Notes on a nanobody against a Tubby C 2 family protein

The binder covers a face of Tubby C 2 family protein from Carnobacterium where several strands meet the loops beside them. Lysine and arginine side chains give much of this surface a positive charge. Next to them lie greasy isoleucine and leucine side chains, a tyrosine, and loops that carry a glycine and two aspartates. The binder is a nanobody, a single antibody domain that reaches its target mostly through three loops, CDR1, CDR2 and CDR3. Every structure and every outcome below is computed by a prediction model; nothing here has been measured in an assay.

Target sequence (possibly one domain of the protein): MIHIYMKEQYVARKERIIIKDEAGKDIYLITGKWGNVGDGLYLYKIDGTLVAEVKQTKLSLMPKFDIYLSGKKVCSVSKYPGIHNPYFRVSRIHWIISGDFANHHYKILHLTKTVMTMDKVYLASGDFYALSIKREQDLPLCVCLAVILDHWVIPRAPAKDGPLNLPAY
Starting nanobody: EVQLVESGGGLVQAGGSLRLSCVASGIDVSDDVVAWYRQPPGNERDWVATIIDDTTNYADSVKGRFTVSRDNAKNTLYLQMNSLEPEDTATYYCWDIENRIWGQGTLVTVSS

Predicted complex (target, then binder):
Amino acid sequence: MIHIYMKEQYVARKERIIIKDEAGKDIYLITGKWGNVGDGLYLYKIDGTLVAEVKQTKLSLMPKFDIYLSGKKVCSVSKYPGIHNPYFRVSRIHWIISGDFANHHYKILHLTKTVMTMDKVYLASGDFYALSIKREQDLPLCVCLAVILDHWVIPRAPAKDGPLNLPAY
Amino acid sequence: EVQLVESGGGLVQAGGSLRLSCVASGIDVSDDVVAWYRQPPGNERDWVATIIDDTTNYADSVKGRFTVSRDNAKNTLYLQMNSLEPEDTATYYCWDIENRIWGQGTLVTVSS
Repeated sequence: MIHIYMKEQYVARKERIIIKDEAGKDIYLITGKWGNVGDGLYLYKIDGTLVAEVKQTKLSLMPKFDIYLSGKKVCSVSKYPGIHNPYFRVSRIHWIISGDFANHHYKILHLTKTVMTMDKVYLASGDFYALSIKREQDLPLCVCLAVILDHWVIPRAPAKDGPLNLPAY
Repeated sequence: EVQLVESGGGLVQAGGSLRLSCVASGIDVSDDVVAWYRQPPGNERDWVATIIDDTTNYADSVKGRFTVSRDNAKNTLYLQMNSLEPEDTATYYCWDIENRIWGQGTLVTVSS
């Protein structure tokens, strides 16, 4: 079981996400643009090695994304409506993503087996999304999926200094 | 025209120091993630260092000897190389990871 961490942040000027290991070391950098067909996100190791690329191929309420590893398309990710919550399918490898996105929790499943779980955690250095990934070989793809969900699905908490509203659920 | 231009390379004796510069033109690299690579003669490019925000990461072979810094007012990144060894002989490149632009390289030769 591998544990990696994605910091919760609001950075409007640049699309930059940094992934850390259990020791707090930077291990991945995600850069690029969001929101338009043809836009891409790039997953880099800290040494600048390009590991993965995510491209949005469908701009709608049901968006679609293609994921490339080492220059080769390995899957597509599509959002689907559910009865209570949306869910996602990952083509070719037949993973399903579902959970309580409003409460910052979801799982990636292959049949009955858990591939990854995401939970929000509160550390002294800030709030993070903890990714618990079963197999090291799935690490790049799981990070790409977590980044897609972070941008399109996971709600942000309200501003800390806002009015006396109830916290986000 | 968008480019990164490295300078400051040259011949230096073992134990010496050099400071390389990477000047960006046509693009603003302020606060970008930038890496330094080197290519020894006849070999593939090796990673040297990366600067992300306030954090720097170094290859084990240069840790403690090399320091990356930047001057955003000059749109310039620096690689300070101390205690140079003959194994540091290479063409040094800067690479803006976020804009995916390589520099042209500057040659560093370390004599024994």

Both chains are numbered sequentially, so nanobody positions do not follow an antibody numbering scheme. In the starting model, the binder's Asp32 (CDR1), Asp53 (CDR2) and Glu98 (CDR3) form salt bridges with the target, the first with Lys14 and the other two with Arg16. The binder's Val33, Ile52 and Ile97 rest on the target's Leu29, Ile18 and Tyr44. The side chains of the binder's Thr50 and Tyr37 hydrogen-bond to the backbone of the target's Ile46 and Asp47. Each round below starts from the running best.

Round 1 combines three mutations: aspartate 32 to proline, threonine 50 to proline and aspartate 53 to serine. The set is predicted to be strongly deleterious, and the starting design remains the running best. Before the change, the two aspartates pair with the target's Lys14 and Arg16, and Thr50 bonds to the backbone of Ile46. Afterwards the model cannot place the binder reliably. Losing two negative charges opposite a basic surface probably hurts, though the three changes cannot be separated.

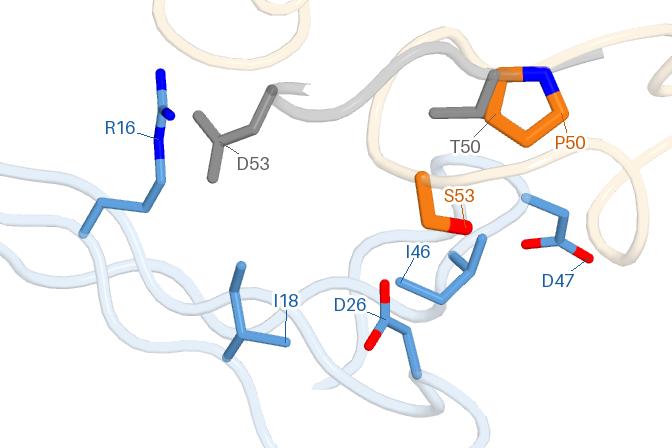
Aspartate 53 to serine and threonine 50 to proline, laid onto the earlier design's pose, with old side chains in gray, new ones in orange and the target's Arg16, Ile18, Asp26, Ile46 and Asp47 in blue. Throughout, dashed lines are the polar contacts of just the one model drawn; only those that persist from model to model count as bonds in the text.

Round 2 changes CDR3 with isoleucine 97 to serine and arginine 100 to asparagine. The pair makes a much poorer predicted binder, so the running best is unchanged. Ile97 had rested on the target's Tyr44 and Arg100 on its Tyr42; the new model gives no trustworthy contacts for either position. Serine is smaller and more polar than isoleucine, which plausibly weakens the greasy contact with Tyr44, but arginine 100 changes at the same time.

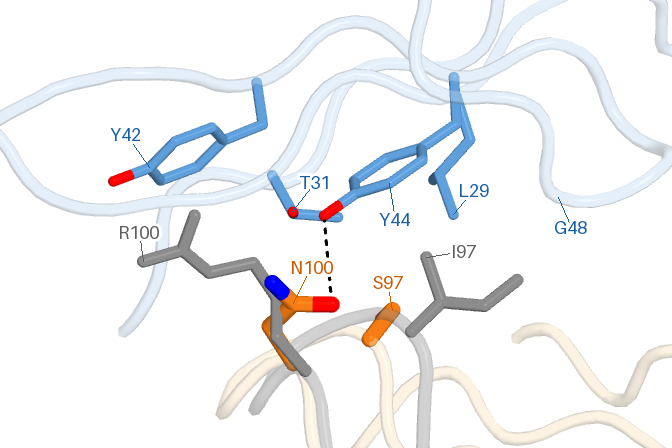
Isoleucine 97 to serine and arginine 100 to asparagine, near the target's Leu29, Thr31, Tyr42, Tyr44 and Gly48.

Round 3 is a single mutation in CDR3, glutamate 98 to glycine. It is predicted to be strongly deleterious and is not kept. Glu98 forms a salt bridge with the target's Arg16 and also lies against Thr31. Glycine has no side chain to do either, and the predicted pose is no longer dependable. Since nothing else changes, the loss points to the glutamate itself, most likely to its charge.

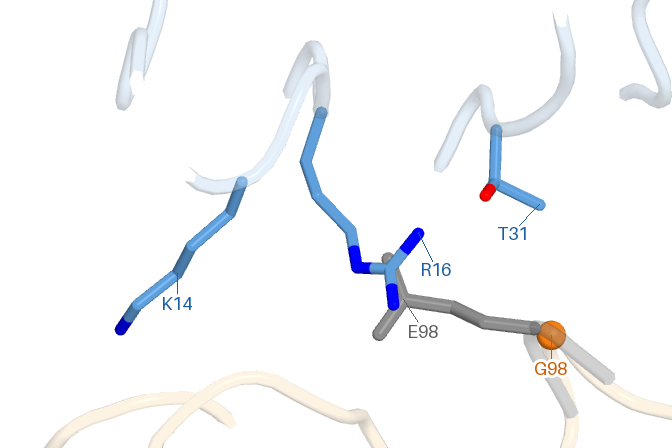
Glutamate 98 to glycine, near the target's Lys14, Arg16 and Thr31.

Round 4 pairs aspartate 32 to glutamate in CDR1 with arginine 100 to glutamine in CDR3. Together they give a better predicted binder, and both carry forward. Glu32 keeps the salt bridge with the target's Lys14, as expected when one acid replaces another. Gln100 gives up the contact with Tyr42 and only grazes Tyr44. These contacts do not show where the gain comes from, and the two mutations are not tested apart.

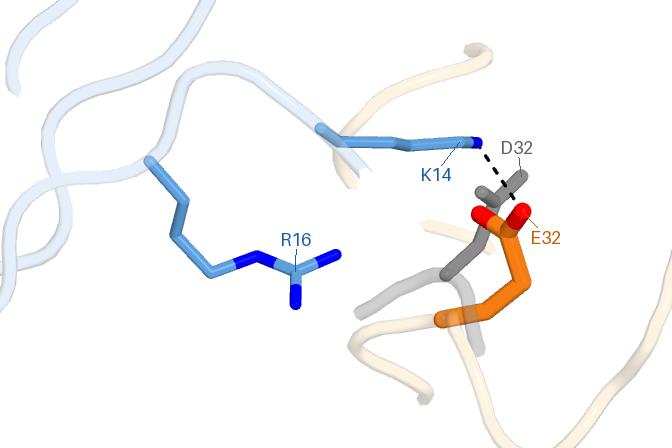
Aspartate 32 to glutamate, near the target's Lys14 and Arg16.

Round 5 brings serine 30 to glutamate, asparagine 57 to tyrosine and glutamine 100 to histidine. The trio is predicted to be beneficial, and all three become part of the running best. The visible difference is in CDR2: Asn57 touched only the target's Ile46, while Tyr57 covers both Ile46 and Asp26 and hydrogen-bonds to Asp26. Position 30 has no lasting contact before or after, and position 100 still only brushes Tyr44. The larger, aromatic Tyr57 is a likely contributor, but not a proven one.

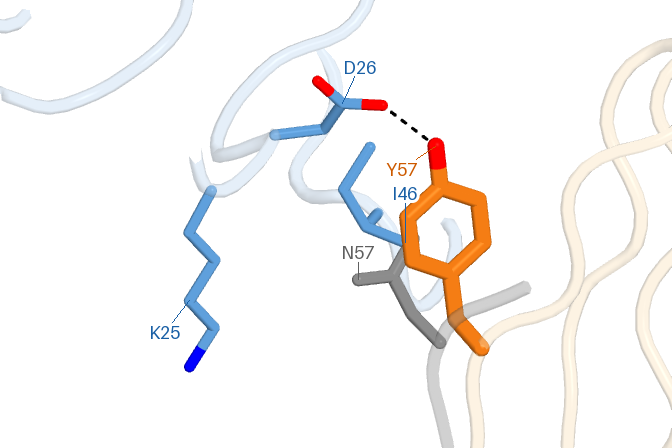
Asparagine 57 to tyrosine, near the target's Lys25, Asp26 and Ile46.

Round 6 tries threonine 50 to tryptophan alone. It is predicted to be strongly deleterious, and the running best stays. Trp50 gains a broad contact with the target's Leu29, Tyr44, Ile46 and Gly48, and still bonds to the backbone of Ile46. The whole pose shifts, however, and the binder's Val33, Tyr37 and Trp95 lose their contacts with Leu29, Asp47 and Gly48. The side chain is probably too bulky for this central spot.

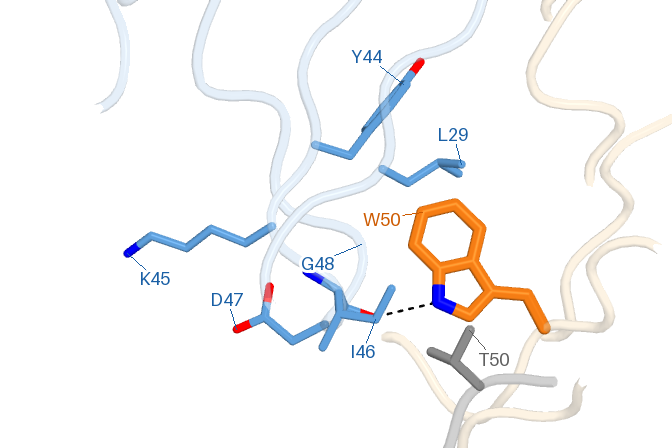
Threonine 50 to tryptophan, near the target's Leu29, Tyr44, Lys45, Ile46, Asp47 and Gly48.

Round 7 joins aspartate 31 to leucine, tyrosine 57 to arginine and histidine 100 to valine. This is a far poorer predicted binder, and none of the three is kept. In the running best, the backbone of Asp31 bonds to the target's Arg16, and Tyr57 holds Asp26 and Ile46. The new model cannot settle any of the three positions. Removing the acid at 31 from a basic surface is one plausible cost, but the round does not single it out.

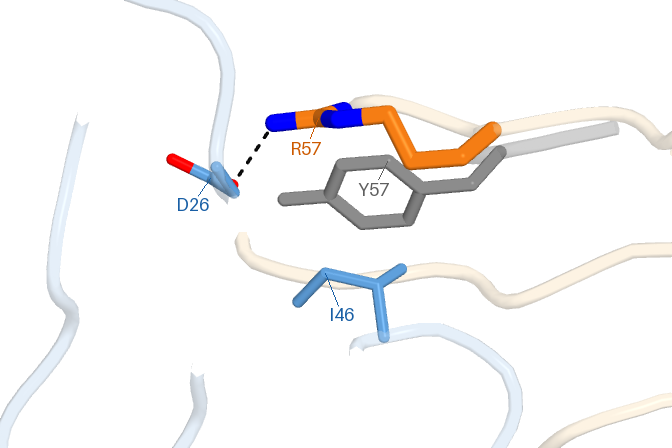
Tyrosine 57 to arginine, near the target's Asp26 and Ile46.

Round 8 makes one change in CDR2, aspartate 53 to glycine. It is predicted to be beneficial and joins the running best. The salt bridge that Asp53 made with the target's Arg16 in the starting model is already absent from the running best, where this aspartate has no stable partner. Gly53 lies lightly against the target's Val11 and Ala12. Removing an unpaired charge beside these nonpolar residues may be what helps.

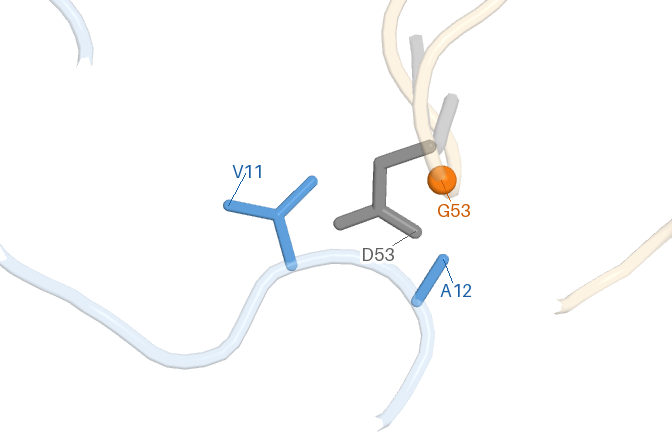
Aspartate 53 to glycine, near the target's Val11 and Ala12.

Round 9 tests isoleucine 52 to glycine, also in CDR2. The result is a much poorer predicted binder, so isoleucine stays. Ile52 now rests on the target's Val11 and Leu29, whereas Gly52 only skims Val11 and Ala12. The binder's Trp95 also loses its contact with Gly48. The simplest reading is that glycine lacks the greasy bulk this spot needs.

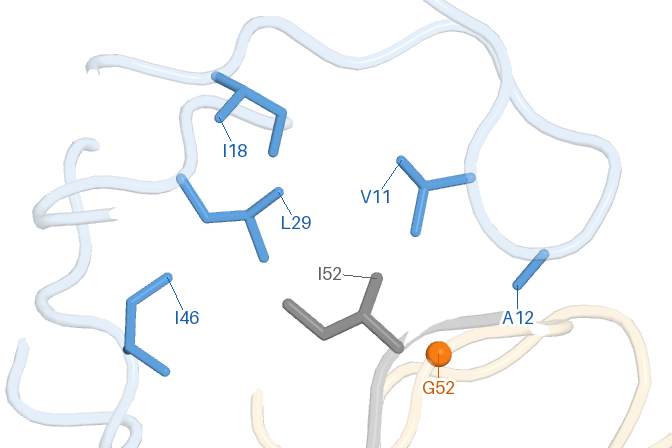
Isoleucine 52 to glycine, near the target's Val11, Ala12, Ile18, Leu29 and Ile46.

Round 10 combines glutamate 30 to aspartate in CDR1 with threonine 55 to glycine in CDR2. The pair is predicted to be strongly deleterious, and the running best holds. Glu30, which by now lies against the target's Arg13, becomes an aspartate that just reaches Ala12. Thr55 had little more than a glancing contact with Asp26, and Gly55 has none. Aspartate's shorter side chain may explain the lost contact with Arg13, yet the size of the drop is not clearly accounted for.

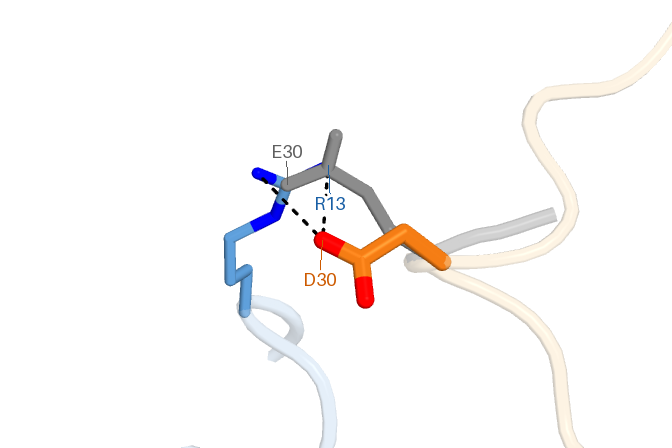
Glutamate 30 to aspartate, near the target's Arg13.

Round 11 sets aspartate 31 to glutamine beside tyrosine 57 to arginine. The outcome is a far poorer predicted binder, and neither is carried forward. Gln31 still touches the target's Arg13 and keeps its backbone bond to Arg16, but the salt bridge with Arg13 is gone. Arg57 bonds to the backbone of Asp26 and touches Ile46, without Tyr57's packing against Asp26. The binder's Ile52 also loses Leu29, while Thr50 gains contact with Ile46. The missing negative charge at 31 is a reasonable partial explanation.

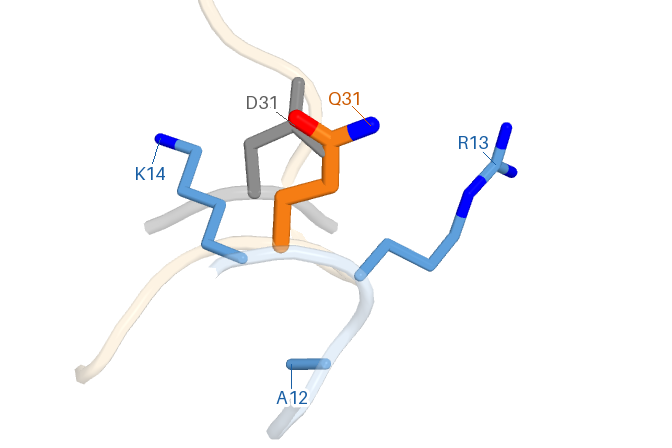
Aspartate 31 to glutamine, near the target's Ala12, Arg13 and Lys14.

Round 12 returns to CDR2 with isoleucine 52 to glutamate. It is predicted to be strongly deleterious, and the running best does not move. Ile52's contacts with the target's Val11 and Leu29 give way to a model without a dependable pose. A charged side chain is probably a poor match for those greasy neighbors, even with basic residues not far off.

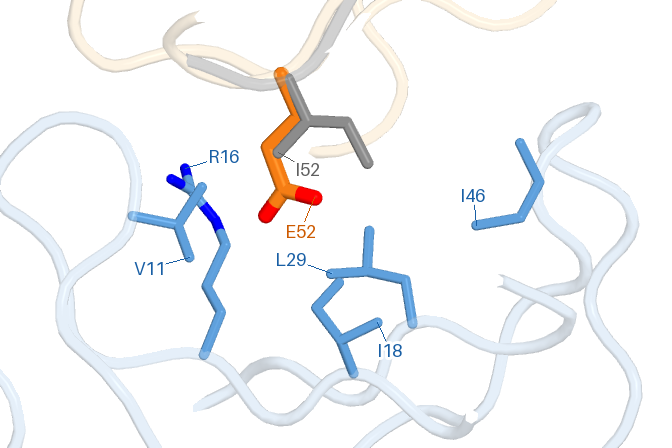
Isoleucine 52 to glutamate, laid onto the earlier design's pose, near the target's Val11, Arg16, Ile18, Leu29 and Ile46.

Round 13 couples valine 33 to threonine in CDR1 with tyrosine 57 to leucine in CDR2. The double mutant is a much poorer predicted binder and is dropped. Val33 had rested on the target's Arg16 and Leu29, and Tyr57 on Asp26 and Ile46; neither replacement is placed with confidence. Leucine cannot make tyrosine's hydrogen bond to Asp26, which may matter, but the change at 33 could be just as important.

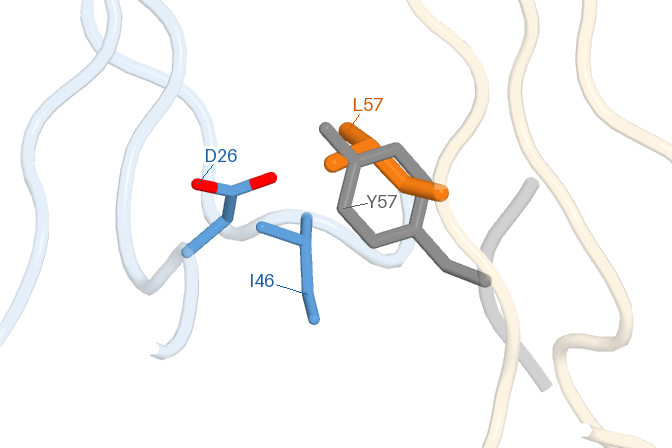
Tyrosine 57 to leucine, near the target's Asp26 and Ile46.

Round 14 pairs glycine 53 to leucine with tyrosine 57 to glutamate. It is predicted to be strongly deleterious, so both original residues stay. Leu53 only brushes the target's Gln9 and Val11. Glu57 touches Lys25, Asp26 and Ile46 and bonds to the backbone of Asp26, but its negative charge sits close to that aspartate's own. The binder's Asp31, Trp47 and Thr50 gain contacts, while Ile52 loses Leu29. Repulsion between the two acids is a likely part of the cost.

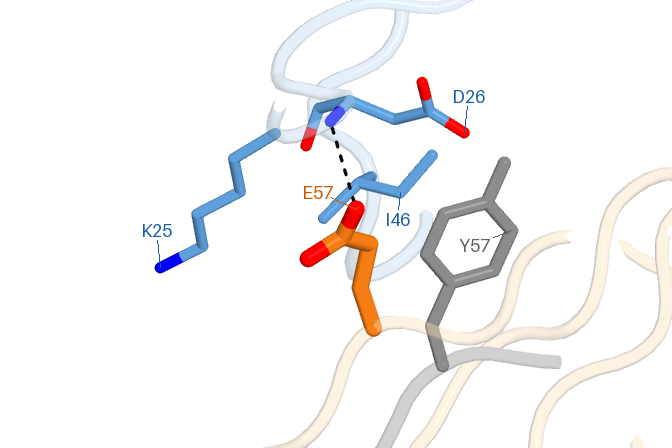
Tyrosine 57 to glutamate, near the target's Lys25, Asp26 and Ile46.

Round 15 changes threonine 50 to aspartate and nothing else. This too is a far poorer predicted binder, and threonine remains. Its side-chain bond to the backbone of the target's Ile46 is no longer seen in a reliable pose. A full negative charge probably sits badly beside greasy Ile46.

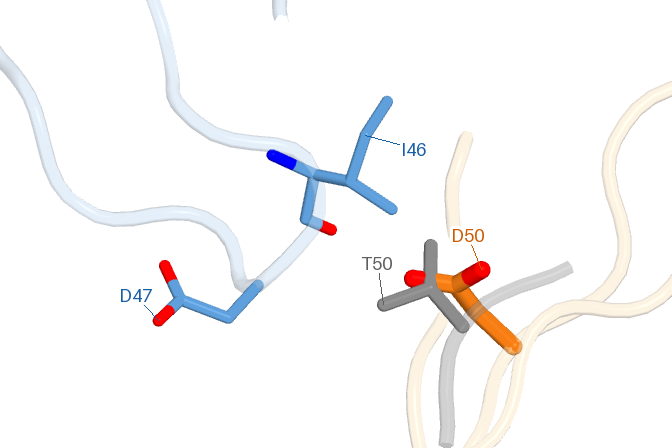
Threonine 50 to aspartate, laid onto the earlier design's pose, near the target's Ile46 and Asp47.

Round 16 is valine 33 to tyrosine, on its own. It is predicted to be deleterious, though less severely than the other rejected mutations. Tyr33 keeps contact with the target's Leu29 and gains Tyr44, but no longer rests on Arg16. The extra size may disturb a close fit, though the contacts alone do not settle it.

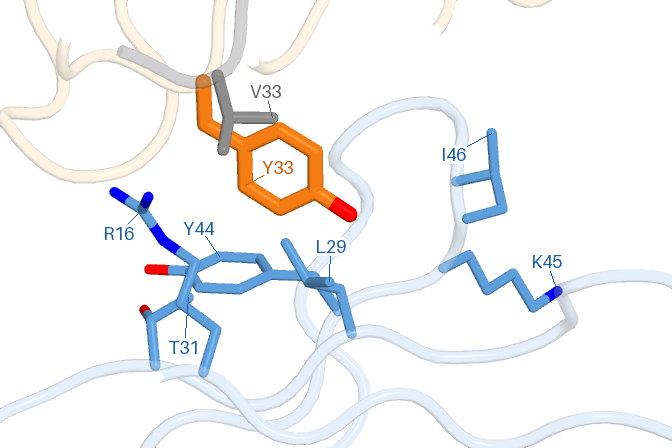
Valine 33 to tyrosine, near the target's Arg16, Leu29, Thr31, Tyr44, Lys45 and Ile46.

The overall best is therefore the design from round 8. It carries Glu30, Glu32, Tyr57, Gly53 and His100, and is predicted to be a far better binder than the start.

Final design: EVQLVESGGGLVQAGGSLRLSCVASGIDVEDEVVAWYRQPPGNERDWVATIIGDTTYYADSVKGRFTVSRDNAKNTLYLQMNSLEPEDTATYYCWDIENHIWGQGTLVTVSS

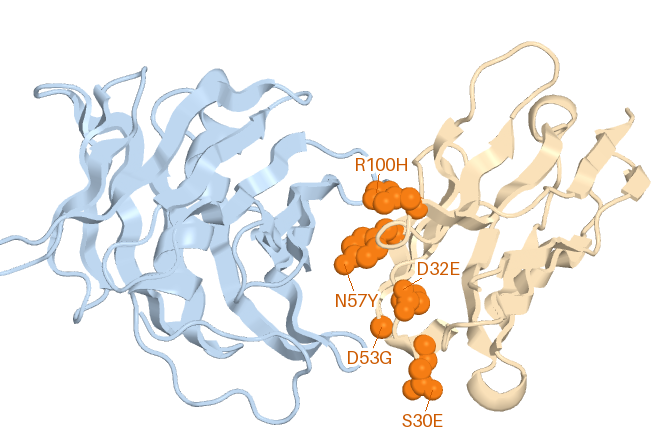
The whole final complex, with the target in pale blue, the binder in pale orange and the side chains that differ from the start as orange spheres.

What this target wants, according to the predictions, is acid on the binder facing its basic patch. Glu98 opposite Arg16 has the clearest support, because removing it alone is so costly. Acids at 30, 31 and 32, near Arg13 and Lys14, fit the same pattern, but those positions were only changed along with others.

Beside the acids, the predictions favor a compact greasy core. Position 52 needs isoleucine's bulk against Val11 and Leu29, and neither glycine nor glutamate replaces it. Valine at 33 is preferred to tyrosine, and Ile97 looks useful against Tyr44, though its only test was shared. Position 50 favors threonine, small and able to bond to the backbone of Ile46; tryptophan and aspartate both fail there alone.

At the edge of CDR2, tyrosine at 57 looks best for reaching Asp26 and Ile46. Arginine, leucine and glutamate all fare badly there, but always in company. Glycine at 53 is favored over an unpaired aspartate. Position 100 remains open: glutamine and histidine each arrived in improved combinations, so neither can claim the credit. The main things to avoid are losing the acids that face the basic patch, putting charge into the greasy core, and forcing bulk into position 50.